Mutating a minibinder against a HotDog ACOT-type protein

The binder covers a patch of strands and an adjoining loop on a HotDog ACOT-type domain-containing protein from Alphaproteobacteria. The surface mixes hydrophobic side chains with positively charged arginines. Every structure and binding effect described here is computed, and none has been measured.

The target sequence: MDDRDGWIAMDDDGFIGLVGPIYHWPFDGRAVSRFRFFPEARHRNRMDVVHGGMLMTFADRALGFTARRGDLKRRQATVQLDVHFIKSVHVGDIVDFEGRIINETRTLAFVDGIMSVGSVTVLTARGMWRVWSETSKTD

The starting binder, 94 residues long: WPFSPEVLSALDDFFELIDELEDDGRLSSSVVSLTVDSPSSSLDMRASVVFNDDDADDDDADKDVAKLTKLLSDIAEAAGGGAFLSLTVFFDDN

Co-folded model of the target and the binder:
Amino acid sequence: MDDRDGWIAMDDDGFIGLVGPIYHWPFDGRAVSRFRFFPEARHRNRMDVVHGGMLMTFADRALGFTARRGDLKRRQATVQLDVHFIKSVHVGDIVDFEGRIINETRTLAFVDGIMSVGSVTVLTARGMWRVWSETSKTD
Amino acid sequence: WPFSPEVLSALDDFFELIDELEDDGRLSSSVVSLTVDSPSSSLDMRASVVFNDDDADDDDADKDVAKLTKLLSDIAEAAGGGAFLSLTVFFDDN
């Protein structure tokens, strides 16, 4: 039995490829986007819990994916990410994240999210992303 | 997020002008920091732009700076007393 059933790995060559994989549930146009992460020993800090920086990375990637509605061609950049660490996360936990677009303008997306292990909230996050149309730059 | 529709519209106008100036080759770079302090709901926006213009003092650059300044003023007015806004302008004499 695999808790990855139905989940899609978000494969990148860069930083996420190094620290991931991070999984998402197939985008279906609903208001809430779902993500999952399976911490391994390499993600822990010296106090034997998952490093706060990894949890921030998961939140940033998940909210960024939420802001673009899964469209990997949309250029965007993180403007602000606020994170509140509530409870520790451990190797072997199944870490879920739910993201929601709160508001969008022509140049900004505002997103919120909750990270949980089972029914327990371990982190809350919110952020602003600057968004571009794919035709504003040919790079 | 404590933004009124007026603040959001002014932010859109500012970012769109930055994008336009970059697309037109008028800017060689731009850096914009935008932060909201959660407890106070205050807005902190700091922009630095570098104009890519061999004739740095021509009328077009002056007009662009005036437009950017006006849009920052619009953001400040819409945000009321809870905003810190700055614009720093450089000219690249390559």
């Amino acid at each position: 039995m695999d808790d990855r059933d139905g989940w899609i790995a978000m494969d990148d060559d860069g930083f996420i490829g190094l620290v991931g994989p991070i999984y998402h549930w197939p985008f279906d146009g609903r208001a809430v986007s779902r993500f999952r992460f399976f911490p391994e020993a390499r993600h822990r800090n010296r106090m034997d819990v998952v490093h706060g920086g990894m949890l921030m990375t998961f939140a940033d990637r998940a909210l960024g994916f939420t802001a673009r509605r899964g469209d990997l061609k949309r250029r965007q950049a993180t403007v602000q990410l606020d994170v509140h660490f509530i409870k520790s996360v451990h190797v072997g936990d199944i870490v879920d994240f739910e993201g929601r677009i709160i508001n969008e303008t022509r140049t900004l997306a505002f997103v919120d999210g909750i990270m949980s292990v089972g029914s327990v909230t371990v982190l809350t996050a919110r952020g602003m992303w600057r968004v571009w149309s794919e035709t504003s730059k040919t790079d | 997020w404590p933004f009124s529709p007026e603040v959001l519209s002014a932010l859109d106008d500012f970012f769109e002008l930055i994008d336009e100036l970059e697309d037109d080759g008028r800017l060689s770079s731009s850096v914009v920091s935008l932060t909201v302090d959660s407890p106070s709901s205050s807005l902190d926006m700091r922009a630095s732009v570098v104009f890519n213009d061999d004739d740095a003092d021509d009328d077009d650059a002056d007009k662009d700076v005036a437009k950017l300044t006006k849009l920052l003023s619009d953001i400040a007015e819409a945000a009321g007393g809870g905003a810190f806004l700055s614009l720093t302008v450089f000219f690249d004499d390559n």

The binder's first helix lies against the target's loop from Thr105 to Arg106 and Thr107, its first strand runs beside the target's Gln80, and its Trp1 rests near the target's Phe110 and Met128. Mutations always refer to the binder. Each variant is built on and compared with the best design so far, called the template.

In L8F/D13E/D19M/L34Y, the original Leu8 touches the target's Thr105 and Phe110, and Leu34 its Val79 and Met128. Asp13 pairs with target Arg106, and Asp19 with target Arg130 and Trp132. What happens to predicted binding?

Result: It is severely impaired, and the variant cannot be placed reliably. A lost charge and two bulkier side chains could each contribute.

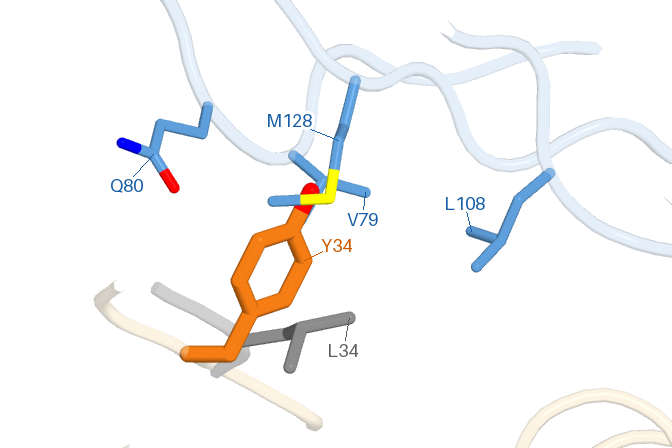
L34Y overlaid on the template's pose near target Val79, Gln80, Leu108 and Met128, with the old side chain gray, the new one orange and the target blue. These views use one predicted model apiece and draw its polar contacts as dashes; the text goes by what most predictions agree on, which may be fewer bonds.

The binder's Phe91, on its third strand, has no lasting contact with the target. Does F91E improve predicted binding?

Result: No, it is roughly neutral, and the template stays. Glu91 makes no steady contact either, which probably explains why so drastic a swap matters so little.

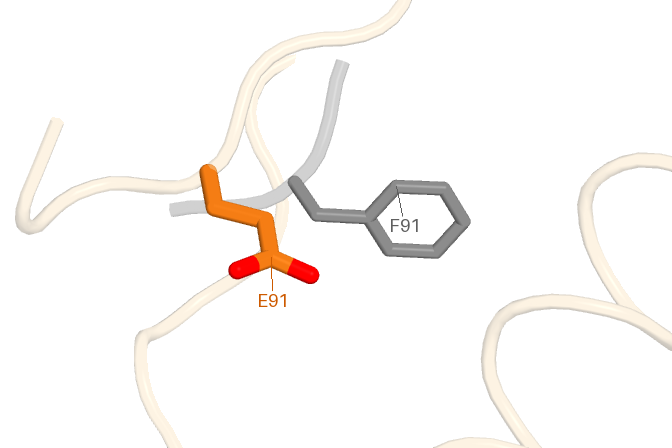
F91E, with no target residue near enough to draw.

Val31, on the binder's first strand, also sits clear of the target. How does V31P stack up against the template?

Result: Behind it in predicted binding. The binder's Glu22 gains a salt bridge to target Arg130, but Leu34 loses target Val79, and Val36 and Ser38 lose their hydrogen bonds to target Gln80 and Arg126. Proline lacks a backbone NH and probably distorts the strand that carries these contacts.

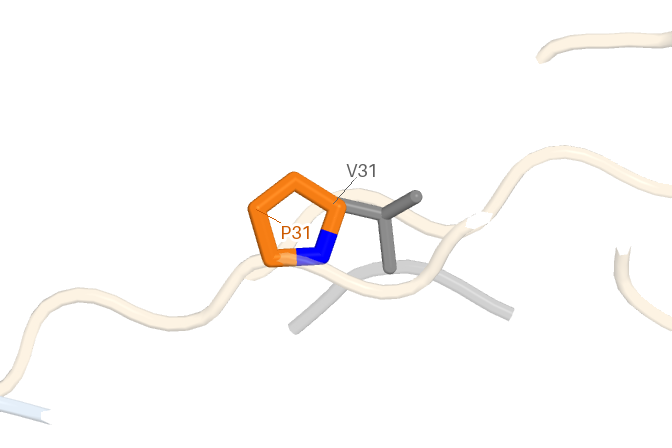
V31P, with no target residue within drawing range.

Ser38, in the loop after that strand, hydrogen-bonds to the target's Arg126. Is S38Q predicted to bind more strongly, more weakly or about the same?

Result: More weakly, with an uncertain pose. Glutamine can also form hydrogen bonds, but it may be too long for the space serine occupies.

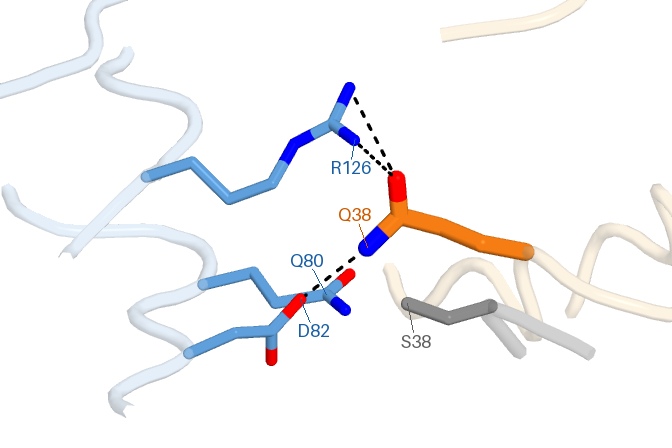
S38Q beside target Gln80, Asp82 and Arg126.

Phe15, on the binder's first helix, lies against the target's Thr107, Leu108 and Arg130. Is it correct to say that F15L outperforms the template?

Result: No, it is predicted to underperform, and its placement is unreliable. Leucine probably cannot cover this patch as a broad, flat ring does.

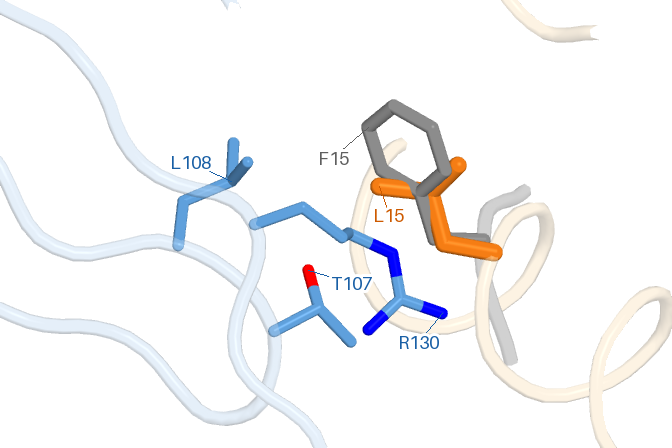
F15L with target Thr107, Leu108 and Arg130.

Phe3, in the binder's opening loop, touches the target's Phe110. What does F3L do to predicted binding?

Result: It improves it, and this variant becomes the template. Leu3 touches the same residue, so the contacts alone do not explain the gain. A smaller hydrophobic side chain may simply fit more comfortably.

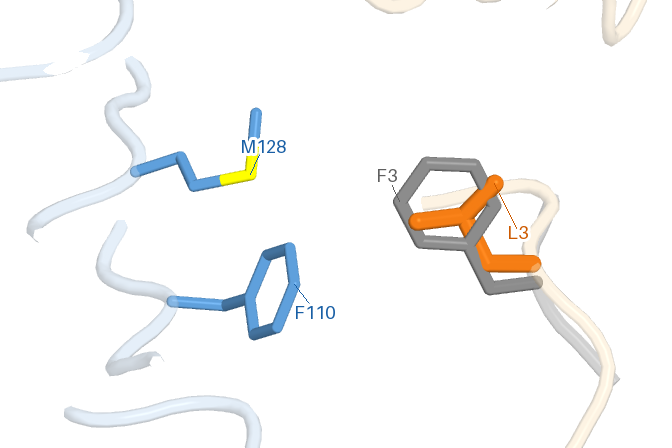
F3L near target Phe110 and Met128.

L3H/E16R changes that leucine along with the binder's Glu16, which touches target Thr107 and forms a salt bridge with target Arg106. Does the pair improve predicted binding?

Result: No, it makes it much worse, leaving no dependable pose. Arg16 would face another positive charge and His3 brings polarity to a hydrophobic contact, so either could be responsible.

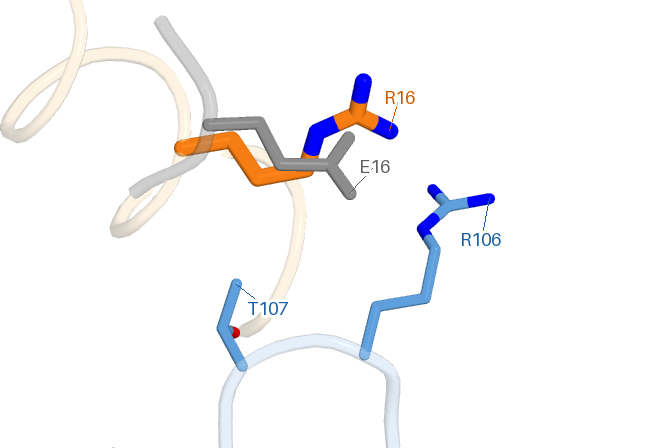
E16R beside target Arg106 and Thr107.

The binder's Val36 hydrogen-bonds through its backbone to the target's Gln80. Where does V36T stand against the template?

Result: Behind it, by prediction. The backbone bond survives, so the contacts give no clear reason. Threonine has valine's shape, but its hydroxyl may suit these surroundings less than a methyl does.

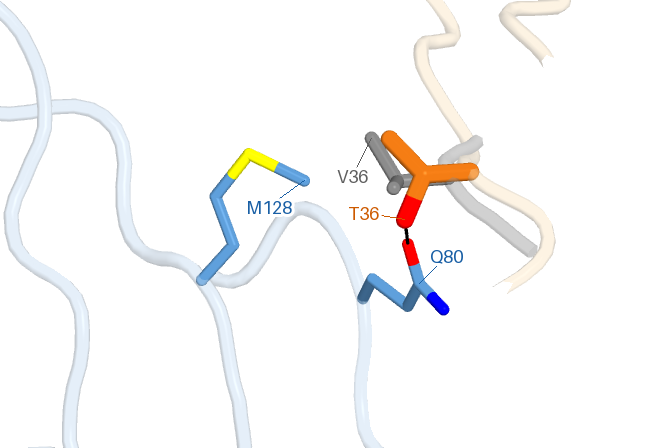
V36T near target Gln80 and Met128.

In S9H/F15I/D19R/T35D, the original Ser9 and Thr35 only graze the target's Arg106 and Gln80, respectively. Phe15 rests on target Thr107 and Arg130, and Asp19 bonds with target Arg130 and Trp132. Is the expected binding stronger, weaker or unchanged?

Result: Far weaker, with no trustworthy pose. Losing the ring and reversing the charge beside target Arg130 are plausible causes, though neither is isolated here.

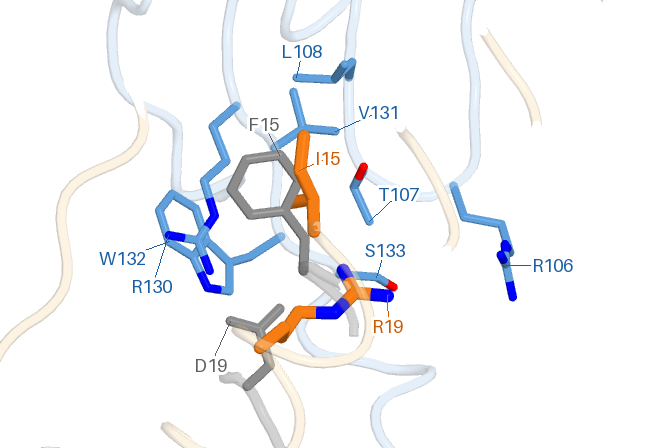
D19R and F15I near target Thr107, Leu108, Arg130 and Trp132.

L8F/D13E/E16R/S38T alters Leu8, which touches target Thr105 and Phe110; Asp13 and Glu16, both paired with target Arg106; and Ser38, bonded to target Arg126. Does this variant outperform the template?

Result: No, it is predicted to underperform badly, and its position is unresolved. Repulsion between Arg16 and target Arg106 is again a suspect, as is crowding by Phe8.

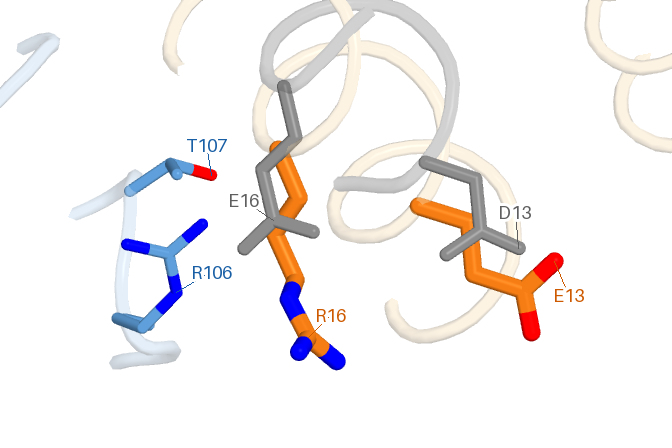
E16R and D13E with target Arg106 and Thr107.

W1M/D12N/F15T/E16Q replaces Trp1, which spans the target's Gln80, Phe110, Arg126, Gly127 and Met128, and Phe15, against target Thr107 and Arg130. It also changes Asp12 and Glu16, both salt-bridged to target Arg106. What is the predicted effect on binding?

Result: Strongly impaired, with no reliable placement. Two aromatic rings and two negative charges disappear together, so their shares cannot be separated.

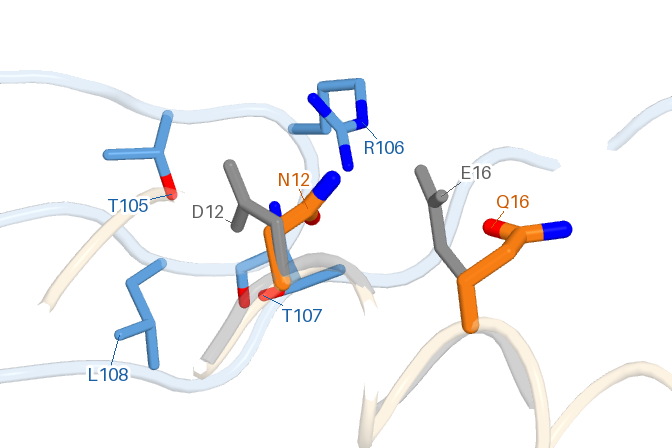
D12N and E16Q overlaid on the template's pose beside target Thr105 through Leu108.

Besides its salt bridge, the binder's Asp12 hydrogen-bonds to the target's Thr105 and Thr107 and to the backbone of target Arg106 and Thr107. Does D12L improve predicted binding?

Result: No, it makes it far worse, and no clear pose emerges. Leucine is similar in size, but its side chain can form none of these bonds. The carboxylate appears to anchor the helix to the target's loop.

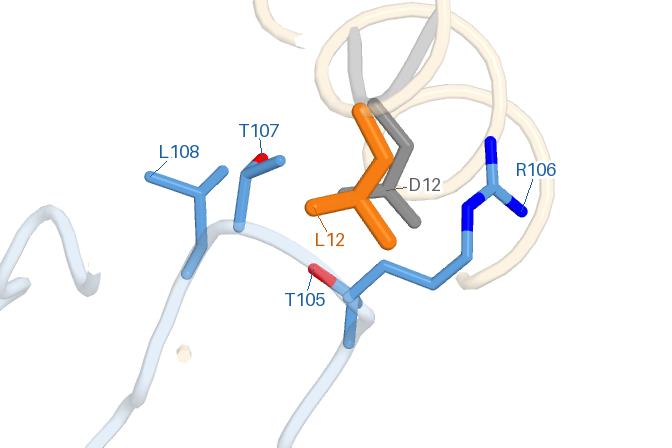
D12L overlaid on the template's pose near target Thr105, Arg106 and Thr107.

The binder's Leu8 reaches both Thr105 and Phe110 of the target. How does L8I compare with the template?

Result: It falls behind in predicted binding. Ile8 keeps target Thr105 but loses Phe110, while the binder's Asp19 settles against target Trp132. Branching closer to the backbone probably keeps isoleucine from reaching the ring.

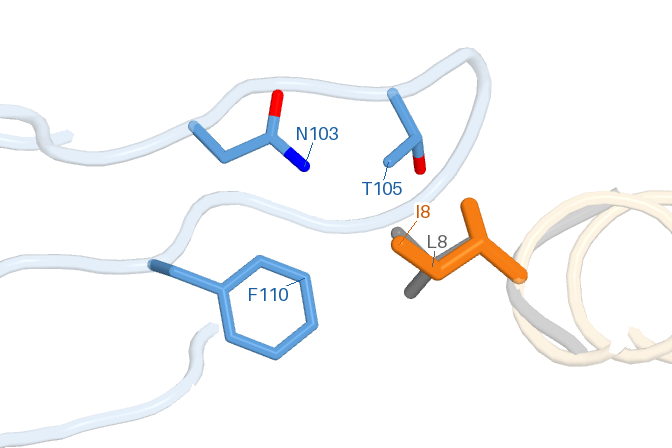
L8I with target Asn103, Thr105 and Phe110.

D12K/D19E/L34H/V36Y changes Asp12, bonded to the target's loop, and Asp19, paired with target Arg130 and Trp132. It also replaces Leu34, against target Val79 and Met128, and Val36, bonded to target Gln80. Is predicted binding stronger, weaker or the same?

Result: Much weaker, and the pose is doubtful. Given D12L, losing the aspartate could be enough, though the other mutations may add to it.

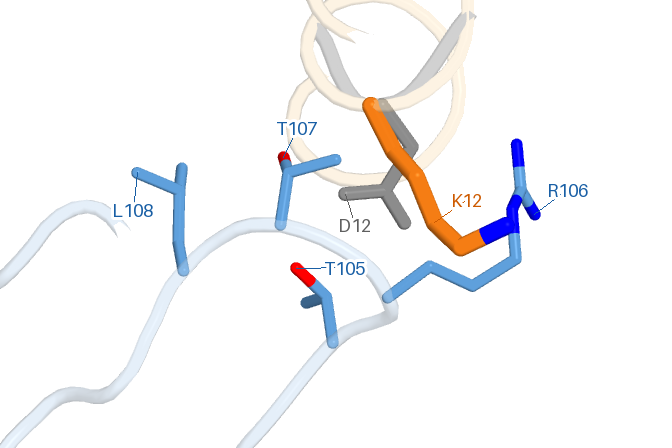
D12K overlaid on the template's pose beside target Thr105, Arg106 and Thr107.

The template's Leu3 sits against the target's Phe110. Is it correct that L3W outperforms it?

Result: No, it is predicted to do far worse, with no settled placement. Leucine leads phenylalanine here and is far ahead of tryptophan, which suggests limited room.

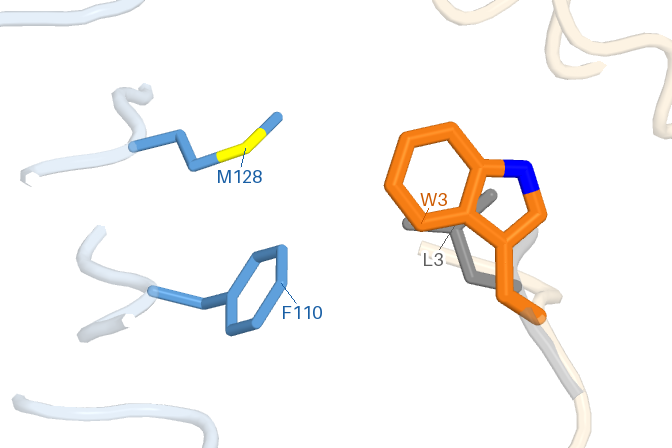
L3W near target Phe110 and Met128.

In T35N/L85V, the original Thr35 brushes the target's Gln80, while Leu85, on the binder's third strand, has no lasting target contact. How does predicted binding change?

Result: It improves, and both mutations enter the template. Asn35 still only brushes target Gln80 and Val85 stays clear, so the contacts neither explain the gain nor show which mutation supplies it.

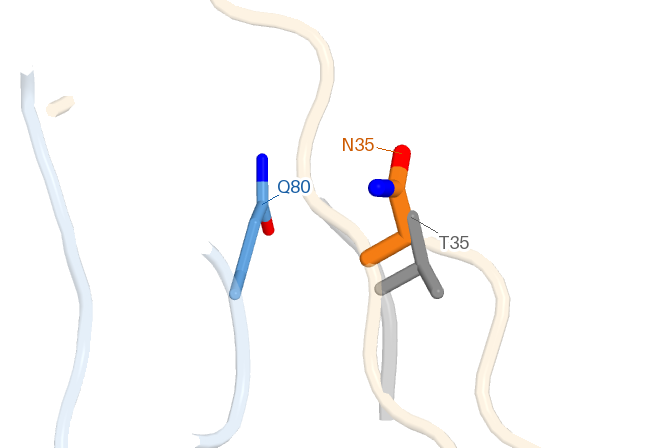
T35N beside target Gln80.

S9D/F15Y changes Ser9, at the fringe of target Arg106, and Phe15, against target Thr107, Leu108 and Arg130. Does it improve predicted binding?

Result: No, it is roughly neutral, and the template is kept. Asp9 gains a salt bridge to target Arg106, and Tyr15 preserves the ring's contacts. That arginine already has several acidic partners, so another may add little.

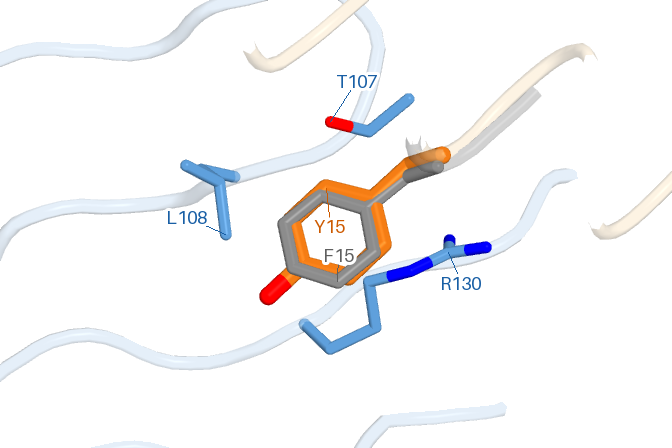
F15Y with target Thr107, Leu108 and Arg130.

F15Y/P39F/L71I/E77R combines the same ring swap with mutations at the binder's loop residue Pro39 and its second-helix residues Leu71 and Glu77, none of which steadily touches the target. How does it stack up against the template?

Result: Ahead in predicted binding, so all four carry forward. Tyr15 keeps the ring's contacts, and the other three remain off the interface. The binder's Asn35 and Ser38 gain hydrogen bonds to target Gln80 and Asp82, respectively. The strand may sit better, but no single mutation can be credited.

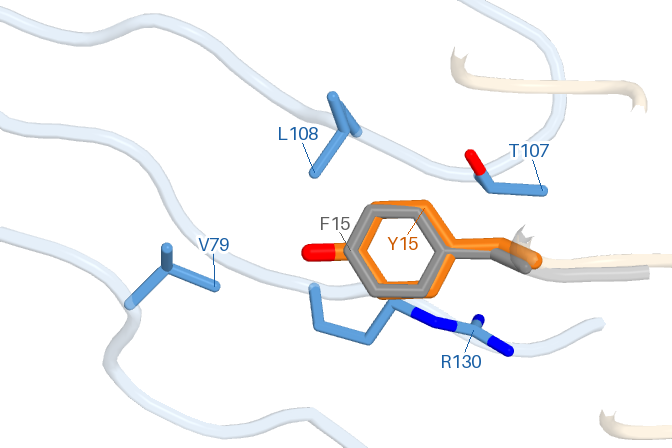
F15Y near target Val79, Thr107, Leu108 and Arg130.

L3F/L8I/D19N/D23P changes Leu3 and Leu8, both against target Phe110; Asp19, paired with target Arg130 and Trp132; and Asp23, which skims target Lys137. Is the variant predicted to be stronger, weaker or unchanged?

Result: Far weaker, with no convincing pose. Phe3 and Ile8 each trail leucine in single comparisons. Asn19 also gives up a charge, and Pro23 may disturb the helix.

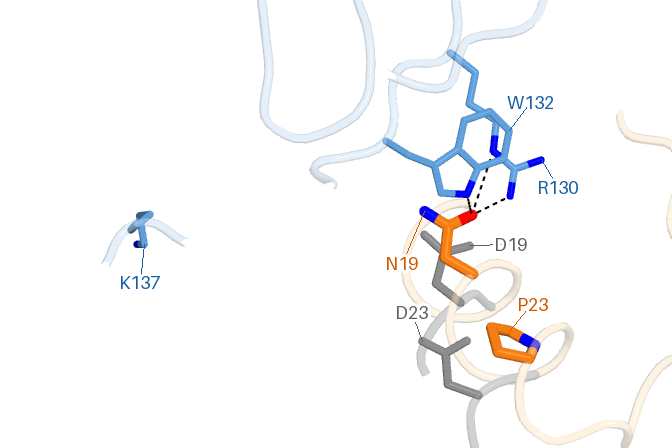
D19N and D23P near target Arg130, Trp132 and Lys137.

The best design overall carries F3L/F15Y/T35N/P39F/L71I/E77R/L85V. It is predicted to bind far better than the starting design, and its interface is modelled with confidence.

Its sequence: WPLSPEVLSALDDFYELIDELEDDGRLSSSVVSLNVDSFSSSLDMRASVVFNDDDADDDDADKDVAKLTKILSDIARAAGGGAFVSLTVFFDDN

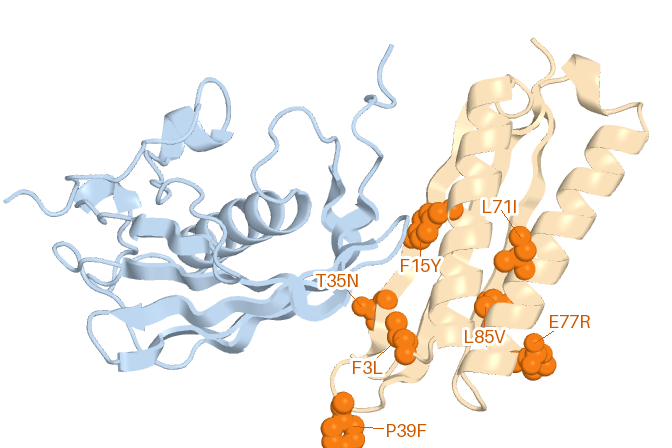
The final complex, with the target pale blue, the binder pale orange and side chains that differ from the start as orange spheres.

The predictions favor an acidic helix face against this target. The binder's Asp12 has the clearest support, bonding throughout the target's loop around Arg106. Asp13 and Glu16 also pair with that arginine, and Asp19 with target Arg130, though these three are only tested in combinations.

For hydrophobic contacts, the predictions favor leucine at binder positions 3 and 8, beside target Phe110, and phenylalanine or tyrosine at 15. Trp1, Leu11 and Leu34 complete the packing, but their individual worth is untested. Along the first strand and the loop after it, the favored arrangement has Asn35 and Val36 bonded to target Gln80, and a small Ser38 bonded to target Asp82 and Arg126.

The changes to avoid, by these predictions, are removing the carboxylate at 12, adding bulk at 3 or 38, using isoleucine at 8 or threonine at 36, dropping the ring at 15, and putting proline into the first strand. Every variant that sets a positive charge opposite the target's arginines also fares badly, although always alongside other mutations.